# Reviewing an antibody Fv against the RNA-binding protein KhpA

The KhpA target: MSAVVVDAVEHLVRGIVDNPDDVRVDLITSRRGRTVEVHVHPDDLGKVIGRGGRTATALRTLVAGIGGRGIRVDVVDTDQ

The starting Fv: VH: QVQLQESGPGLVKPSQTLSLTCSFSGFSLSTGVYGVGWIRQPSGKGLEWLAYINYNDRIRYNPSLKSRLTISKDTSKNQVSLKITSVTAADTAVYFCARVEFRVLDYWGQGTLVTVSS VL: DIQMTQSTSSLSASVGDRVTITCRASQRVGILVAWYQQKPGKAVKLLIYYADTLKSGVPSRFSGSGSGTDYTLTISSLQQEDFATYFCQQGTRIPWTFGQGTKLEIK

Backbone model:
């Protein structure tokens, strides 16, 4: 189930961004719960967030549908 | 009703450590993908972003100040703290904290003035 | 660092005027640009985020536009409460940087 979430998000995000080779998607499990971290080139942050945040909202919906409620989605640049 | 409030010492002597606390309500660093950032404004000047800390303990510092900054959080108290070491008169400013969501500073505190003076 | 330049530091206008404030980034920043309003002694307010998205509760006379490096904030019909200082900010690259501000004053 966790591999399916990561693969789905990675596939979608690679199709959106200008730098698909920089895309990394990780599922992070901690005491605060689970988070899908989407790592993209800094120039692609806006594409993954989308106007009005609509793309990020769609990613949250996708993750909730595949992996269940309570999984957060965060967008992080590859500069660390 | 998101609210943030800064508290600090008002006056700090040169070479000492400035300690600031942001207390907030209406959101938590244990849910969502929120963070808290610090911004300062010297008198009559522009805004300078200092640091943020996120729900997942990710920290980012302004590189020009990184060696002097330490940000930390106490999630159970809804507080974020910032320390600035070795202060000089250049650190005199109004200090703001603000909520961060996806690189946006959407709610700010009123600010607290810190003066560095002998 | 990405510099955000507001070419006008001070602007005089009358109630009812259309006002445009410009901001230029030193390199491409995409949609991660926000506009803020600052009044003395008050918390800074977010007006516009992601270049053109109006924050909930902000009057519709405010609008934003731009992409790449050139951004504008427009107030379509200036009101008495709109006299303030306005800042742009990029959130694409660390450090996040602000324009130097444009003070909007009563003519």
């Amino acid at each position: 189930m966790s591999a399916v979430v990561v693969d789905a998000v990675e596939h979608l995000v690679r199709g959106i961004v200008d730098n698909p080779d920089d895309v990394r998607v990780d599922l992070i499990t901690s005491r605060r719960g689970r988070t899908v971290e989407v790592h993209v080139h800094p120039d692609d942050l806006g594409k993954v967030i989308g106007r009005g945040g609509r793309t990020a909202t769609a990613l949250r919906t996708l993750v909730a549908g595949i992996g269940g409620r309570g999984i957060r989605v965060d967008v992080v640049d590859t500069d660390q | 009703q998101v609210q943030l409030q800064e508290s600090g010492p008002g006056l700090v002597k040169p070479s000492q450590t400035l300690s600031l606390t942001c207390s907030f309500s209406g959101f938590s660093l244990s849910t969502g993908v929120y963070g808290v950032g610090w911004i300062r404004q010297p008198s009559g000047k522009g805004l300078e972003w200092l640091a943020y800390i996120n729900y997942n303990d990710r920290i980012r510092y302004n590189p020009s100040l990184k060696s002097r900054l330490t940000i930390s959080k106490d999630t159970s108290k809804n507080q974020v703290s910032l320390k600035i070491t070795s202060v000089t008169a250049a650190d005199t400013a109004v200090y703001f904290c603000a909520r961060v969501e996806f690189r946006v500073l959407d709610y700010w505190g009123q600010g607290t003035l810190v003066t560095v003076s002998s | 660092d990405i510099q955000m330049t507001q070419s006008t530091s001070s602007l005089s206008a009358s109630v009812g005027d259309r006002v445009t404030i410009t901001c230029r980034a030193s390199q491409r920043v995409g949609i991660l640009v926000a506009w803020y309003q600052q009044k003395p002694g008050k918390a800074v307010k977010l007006l516009i985020y992601y270049a053109d998205t109006l924050k909930s509760g902000v009057p519709s006379r405010f609008s934003g536009s731009g992409s790449g490096t050139d951004y504008t904030l427009t107030i379509s019909s200036l009101q008495q409460e709109d006299f303030a200082t306005y800042f742009c900010q990029q959130g694409t690259r660390i450090p996040w940087t602000f324009g130097q501000g444009t003070k909007l004053e009563i003519k």

Residues are numbered sequentially along each chain, without an antibody numbering scheme. The site on KhpA has two sides. The heavy chain mainly faces strands carrying Glu37 and the stretch from Arg72 to Asp77. The light chain covers helical residues from Pro42 to Ile49 and the glycine-rich loop around Arg51.

Every structure and outcome here is a computed estimate, plausible but untested by experiment. Each trial modifies the best design so far, called the incumbent, and is compared with it.

## Trial 1: glutamine in place of heavy-chain Asn56

Asn56, in CDR-H2, hydrogen-bonds to target Glu37. With glutamine, the design ranks lower. No reliable pose emerges, though the longer amide may overshoot its partner.

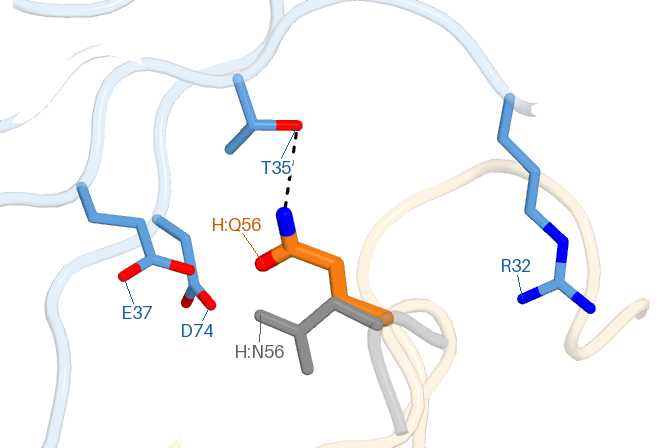
Glutamine (orange) replaces heavy-chain Asn56 (gray), with target residues including Glu37 and Asp74 in blue. Each close-up shows one of several predicted models, with close polar atoms joined by dashes; the text follows the consensus of the predictions, so the two can differ.

## Trial 2: tyrosine in place of heavy-chain Val33

Val33, in CDR-H1, rests against target Arg72. The replacement ranks about level and is not kept. Tyrosine also reaches target Arg60 and Val73, and heavy-chain Asn56 gains a hydrogen bond to target Asp74. Why these additions bring no benefit is unclear.

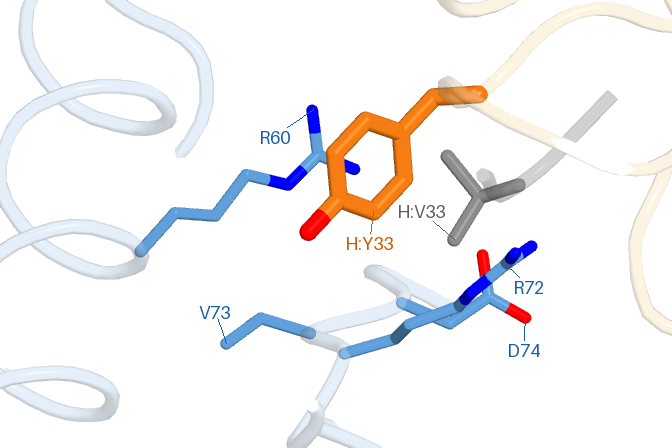
Tyrosine replaces heavy-chain Val33 near target Arg60, Arg72 and Val73.

## Trial 3: serine and valine in place of heavy-chain Asn54 and Phe102

Asn54 grazes target Asp74, while Phe102, in CDR-H3, lies against target Ala56. The calculation disfavors the pair and cannot place the variant with confidence. Valine may be too short, but either replacement could be responsible.

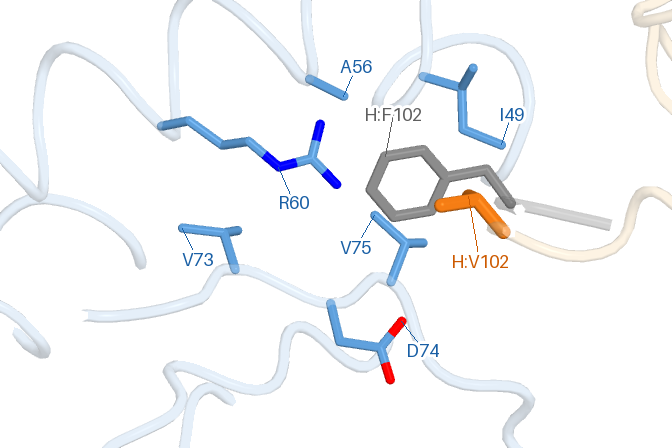
Valine replaces heavy-chain Phe102 near target Ile49, Ala56 and Val75.

## Trial 4: isoleucine and arginine in place of heavy-chain Thr31 and Tyr55

Thr31 only brushes target Arg72, whereas Tyr55 lies across target Thr35, Arg72 and Asp74 and hydrogen-bonds to the last. This variant ranks far lower and has no dependable pose. Trading the ring for a positive charge beside target Arg72 is a plausible cause, although neither replacement is tested alone.

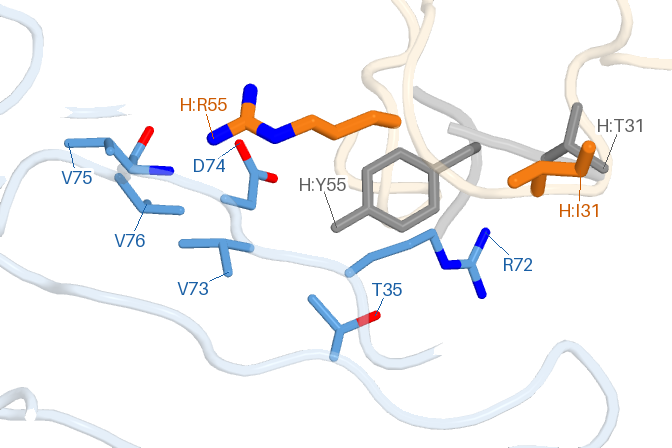
Isoleucine and arginine replace heavy-chain Thr31 and Tyr55, overlaid on the incumbent's pose near target Thr35, Arg72 and Asp74.

## Trial 5: aspartate in place of heavy-chain Phe102

An acid replaces the ring that touches target Ala56. The design is predicted to bind more weakly. Its placement is uncertain, but a carboxylate probably pays for shedding water in this partly nonpolar spot.

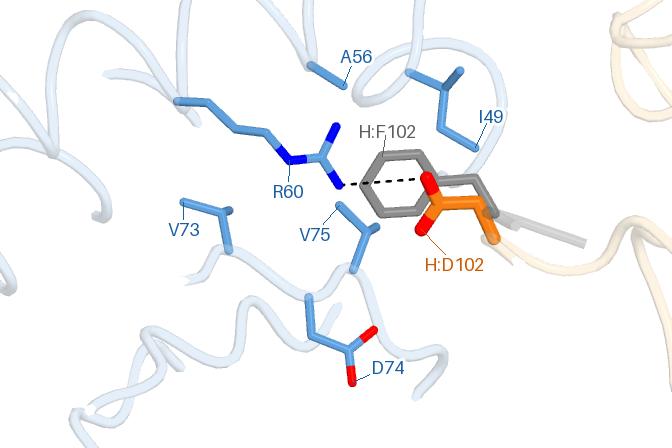
Aspartate replaces heavy-chain Phe102 near target Ala56, Arg60 and Val75.

## Trial 6: serine in place of light-chain Arg93

Arg93, in CDR-L3, leans on target Pro42 and forms a salt bridge with target Asp43. Serine is strongly disfavored by the calculation. No trustworthy pose results, and such a short, neutral side chain presumably supplies neither interaction.

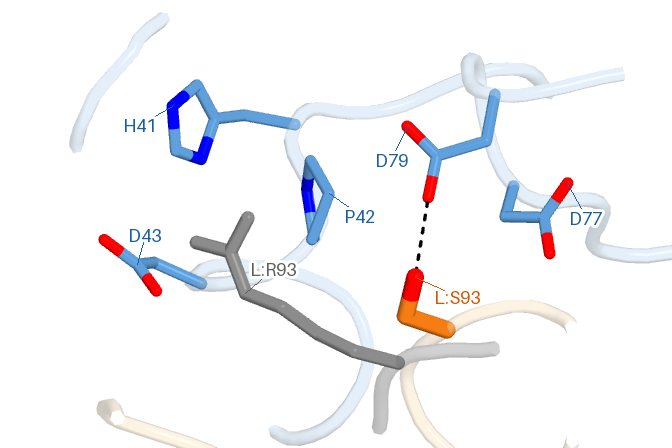
Serine replaces light-chain Arg93 near target Pro42 and Asp43.

## Trial 7: tyrosine in place of heavy-chain Arg103

Arg103, in CDR-H3, touches target Leu45 and pairs with target Asp77. The tyrosine variant is predicted to bind far more tightly and becomes the incumbent.

The ring settles against target Leu45, Ile49 and Val75, and the residue hydrogen-bonds to the Val75 backbone. Heavy-chain Phe102 gains contact with target Asp74 and Val75, and the light-chain Gly66 backbone bonds to target Arg51. Covering this hydrophobic patch appears to be worth more than the lost salt bridge.

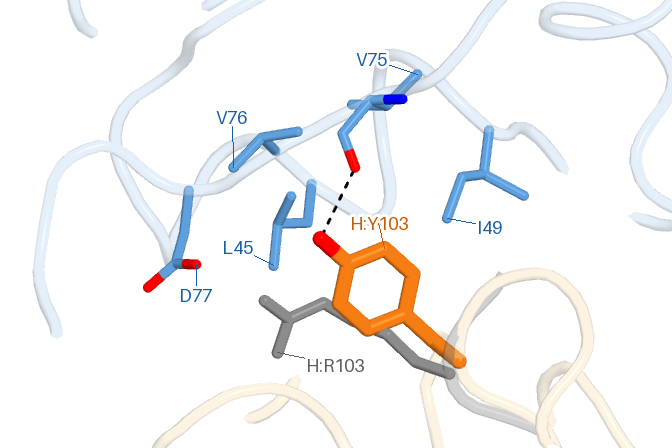
Tyrosine replaces heavy-chain Arg103 near target Leu45, Ile49, Val75 and Asp77.

## Trial 8: lysine in place of light-chain Arg93

In the new incumbent, Arg93 touches target Pro42 and bridges to both Asp43 and Asp79. Lysine ranks lower. It merely skims target Pro42, Asp43 and Gln80, and the light-chain Gly66 bond disappears. Charge alone seems insufficient without arginine's reach and broad hydrogen-bonding tip.

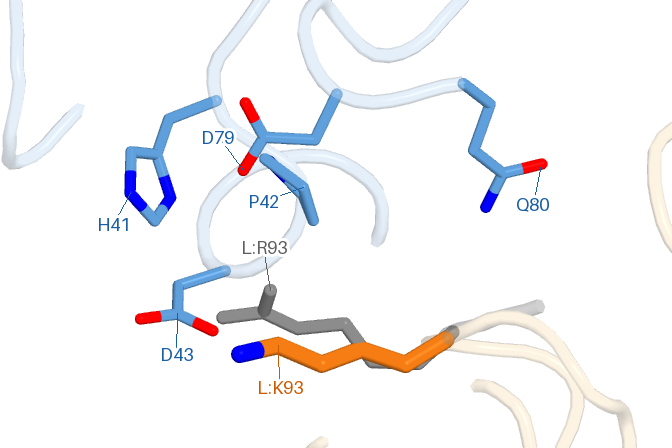
Lysine replaces light-chain Arg93 near target Pro42, Asp43 and Asp79.

## Trial 9: alanine in place of heavy-chain Gly32, histidine in place of light-chain Arg93

The Gly32 backbone hydrogen-bonds to target Arg72, while Arg93 engages target Pro42, Asp43 and Asp79. The prediction is for weaker binding. Histidine manages a hydrogen bond to Asp43 but no salt bridge. Alanine makes no lasting contact, and heavy-chain Val33 and Tyr55 lose their packing against Arg72. Both replacements may contribute.

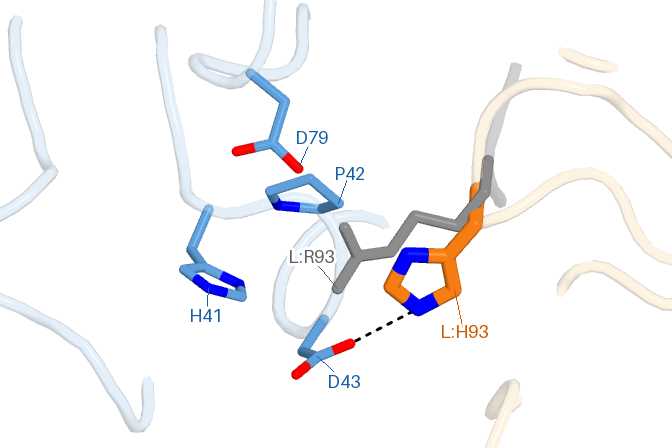
Histidine replaces light-chain Arg93 near target Pro42, Asp43 and Asp79.

## Trial 10: glutamate in place of heavy-chain Asp57, threonine in place of light-chain Ile31

Asp57 forms a salt bridge with target Arg32, and Ile31 covers target Gly46, Gly50 and Arg51. Together the replacements rank lower. Glutamate finds no stable partner, while threonine hydrogen-bonds to the Gly46 backbone and still touches Gly50 and Arg51. The cost could lie in the lost bridge or the smaller nonpolar surface.

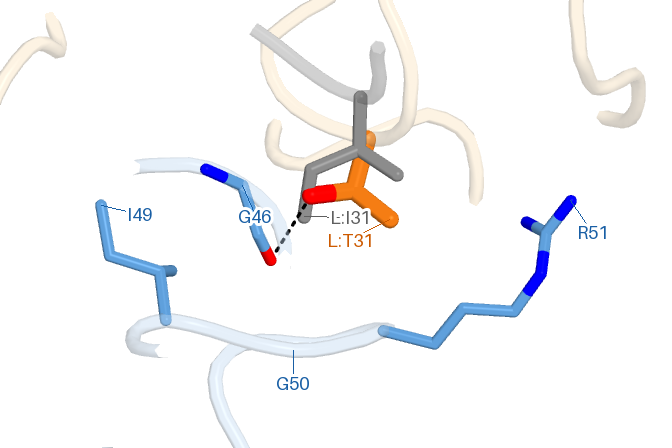
Threonine replaces light-chain Ile31 near target Gly46, Gly50 and Arg51.

## Trial 11: serine in place of heavy-chain Arg60

This arginine makes only glancing contact with target Asp77, Asp79 and Gln80. The calculation disfavors serine, even though it hydrogen-bonds to Gln80. Arginine may provide longer-range attraction to the target's acidic tail.

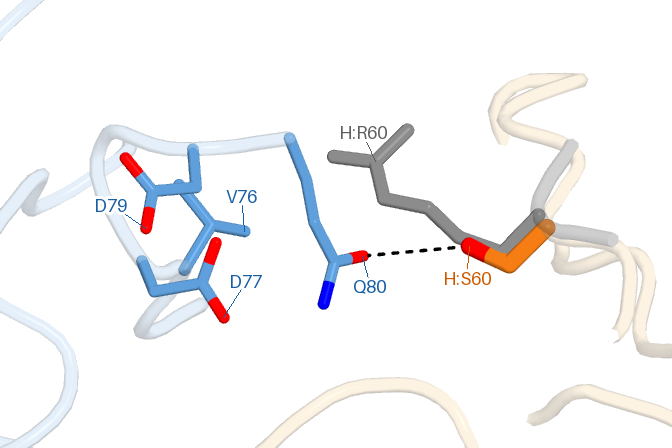
Serine replaces heavy-chain Arg60 near target Asp77, Asp79 and Gln80.

## Trial 12: arginine in place of light-chain Asp52

Asp52, in CDR-L2, forms a salt bridge with target Arg51. The variant is predicted to bind more weakly. Positive charges now sit close together, and Arg51 loses its contacts with light-chain Ile31 and Gly66, which suggests repulsion.

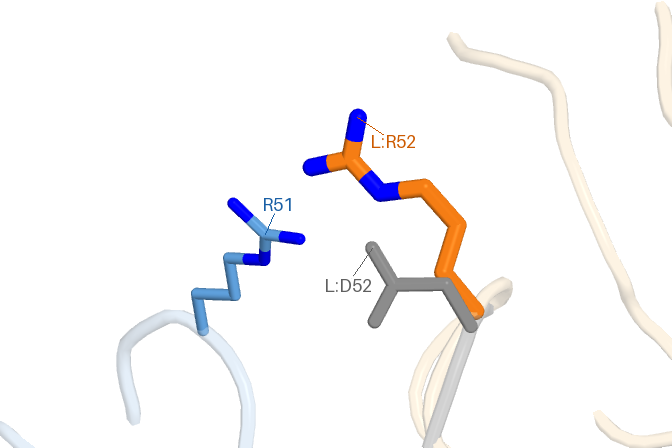
Arginine replaces light-chain Asp52 near target Arg51.

## Trial 13: glutamate in place of heavy-chain Val33

Val33 now lies against target Arg72 and Asp74. Glutamate ranks lower. It forms salt bridges with target Arg60 and Arg72, and heavy-chain Asn56 gains a bond to Asp74. However, heavy-chain Gly32 loses its bond to Arg72, and heavy-chain Tyr55 lets go of Asp74. The new charge pairs apparently fail to repay that disruption.

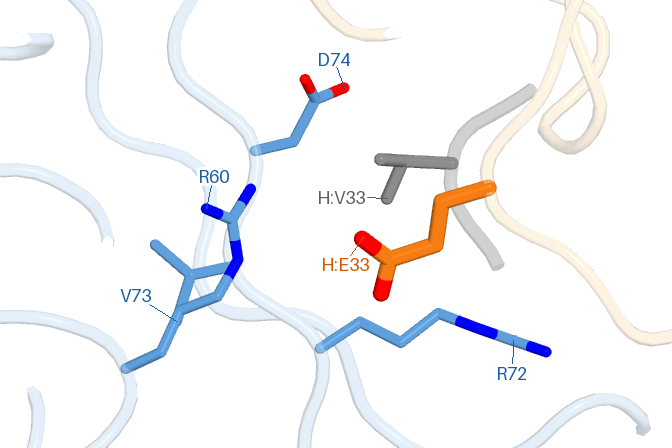
Glutamate replaces heavy-chain Val33 near target Arg60, Arg72 and Asp74.

## Trial 14: asparagines in place of heavy-chain Ser30 and light-chain Thr92

The Ser30 backbone hydrogen-bonds to target Arg72, and Thr92 lightly touches target Pro42 and Leu45. The calculation favors the pair, so both are carried forward. Asn30 keeps the backbone bond, while Asn92 adds faint contacts with target Asp43 and Asp77. These small differences neither explain the gain nor show which replacement earns it.

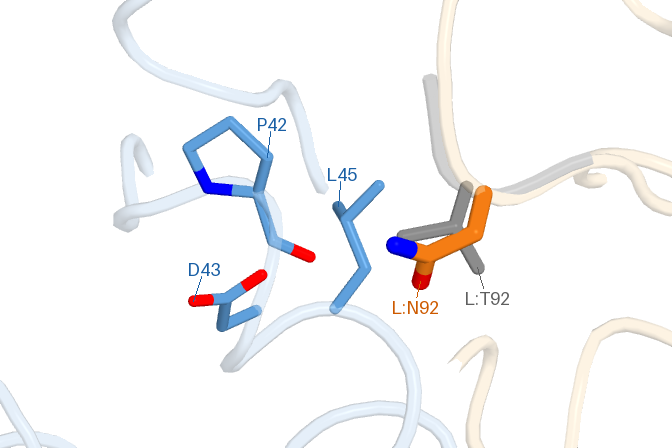
Asparagine replaces light-chain Thr92 near target Pro42, Asp43 and Leu45.

## Trial 15: glycine in place of light-chain Arg93

Arg93 still rests on target Pro42 and pairs with Asp43. With glycine, the design ranks far lower. The position loses all stable contact, and a new hydrogen bond from heavy-chain Asn30 to target Arg32 seems unable to compensate.

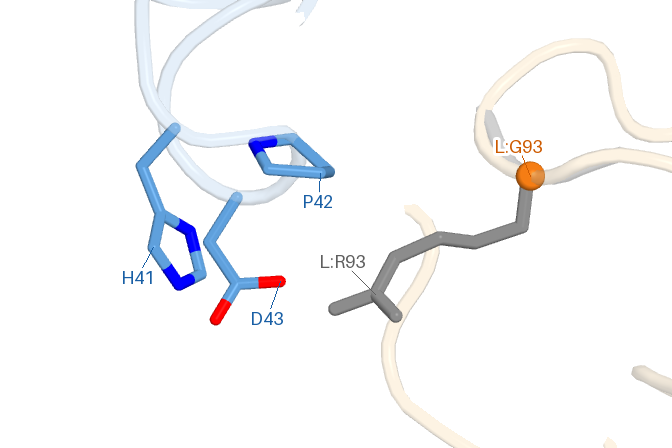
Glycine replaces light-chain Arg93 near target His41, Pro42 and Asp43.

## Trial 16: leucine in place of heavy-chain Phe102

Phe102 now contacts target Ile49, Ala56, Asp74 and Val75. The leucine variant is predicted to bind more tightly and takes over as the incumbent. Leucine packs only against Val75, so the extent of contact does not explain the result. A smaller, flexible hydrophobic side chain may fit more easily beside heavy-chain Tyr103.

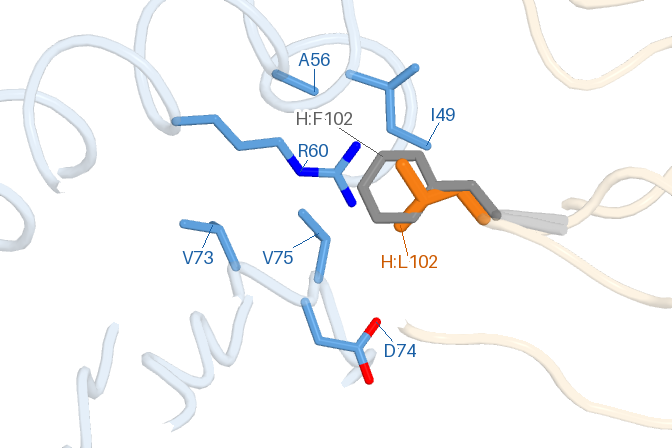
Leucine replaces heavy-chain Phe102 near target Ile49, Ala56, Asp74 and Val75.

## Trial 17: aspartate in place of heavy-chain Leu102

Leu102 sits against target Val75. Aspartate is disfavored by the calculation. It gives up that packing for a salt bridge with target Arg60, again suggesting that this position prefers a nonpolar side chain.

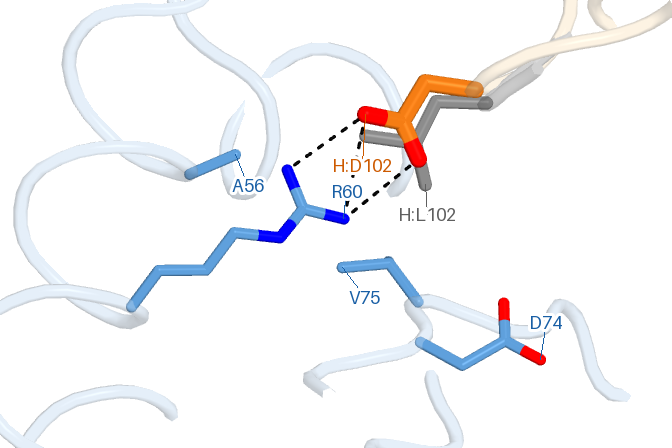
Aspartate replaces heavy-chain Leu102 near target Arg60 and Val75.

## Trial 18: methionine in place of heavy-chain Tyr103

Tyr103 covers target Leu45 and Ile49 and hydrogen-bonds to the target's Val75 backbone. The ranking is essentially unchanged, so tyrosine stays. Methionine contacts target Leu45, Ile49, Val75 and Asp77. Heavy-chain Tyr52 also engages Asp77, and heavy-chain Arg58 shifts its salt bridge from target Glu37 to Asp74. Hydrophobic coverage seems to matter more than the ring itself, though these adjustments may offset the lost hydrogen bond.

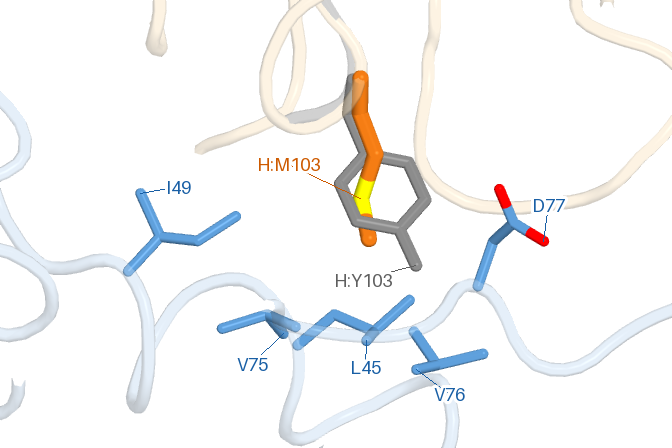
Methionine replaces heavy-chain Tyr103 near target Leu45, Ile49, Val75 and Asp77.

## The resulting design

The best design is the incumbent from trial 16, which ranks far higher than the start and has a confidently predicted interface. It carries heavy-chain Asn30, Leu102 and Tyr103, together with light-chain Asn92.

Its sequence: VH: QVQLQESGPGLVKPSQTLSLTCSFSGFSLNTGVYGVGWIRQPSGKGLEWLAYINYNDRIRYNPSLKSRLTISKDTSKNQVSLKITSVTAADTAVYFCARVELYVLDYWGQGTLVTVSS VL: DIQMTQSTSSLSASVGDRVTITCRASQRVGILVAWYQQKPGKAVKLLIYYADTLKSGVPSRFSGSGSGTDYTLTISSLQQEDFATYFCQQGNRIPWTFGQGTKLEIK

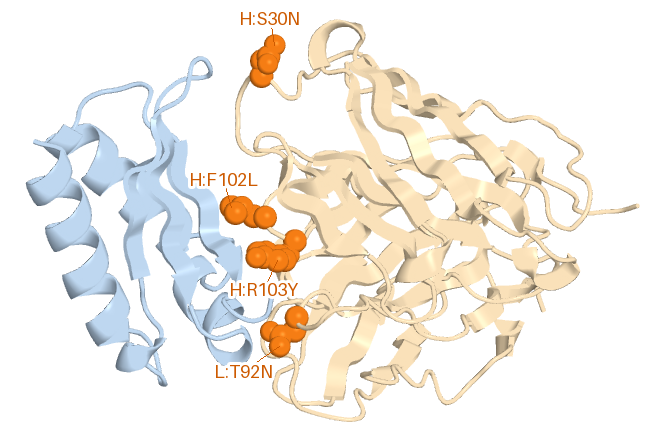
The final complex shows KhpA in pale blue and the Fv in pale orange, with side chains that differ from the start as orange spheres.

## What KhpA wants from a binder

The predictions favor a hydrophobic CDR-H3 against target Leu45, Ile49 and Val75, with tyrosine or methionine at heavy-chain position 103 and leucine at 102.

Around that center, they favor matched charges: above all light-chain Arg93 at target Asp43, along with light-chain Asp52 at target Arg51 and heavy-chain Arg60 near the acidic tail. Along the strands, they support heavy-chain Asn56 at target Glu37 and valine or tyrosine at heavy-chain position 33. Heavy-chain Gly32 and Tyr55, light-chain Ile31 and the two new asparagines also look worth keeping, though that evidence comes from paired replacements.

The predictions argue against acids at heavy-chain positions 33 and 102, a positive charge facing target Arg51, and even lysine in place of light-chain Arg93. A new salt bridge or hydrogen bond is best judged against the packing and neighboring contacts it displaces.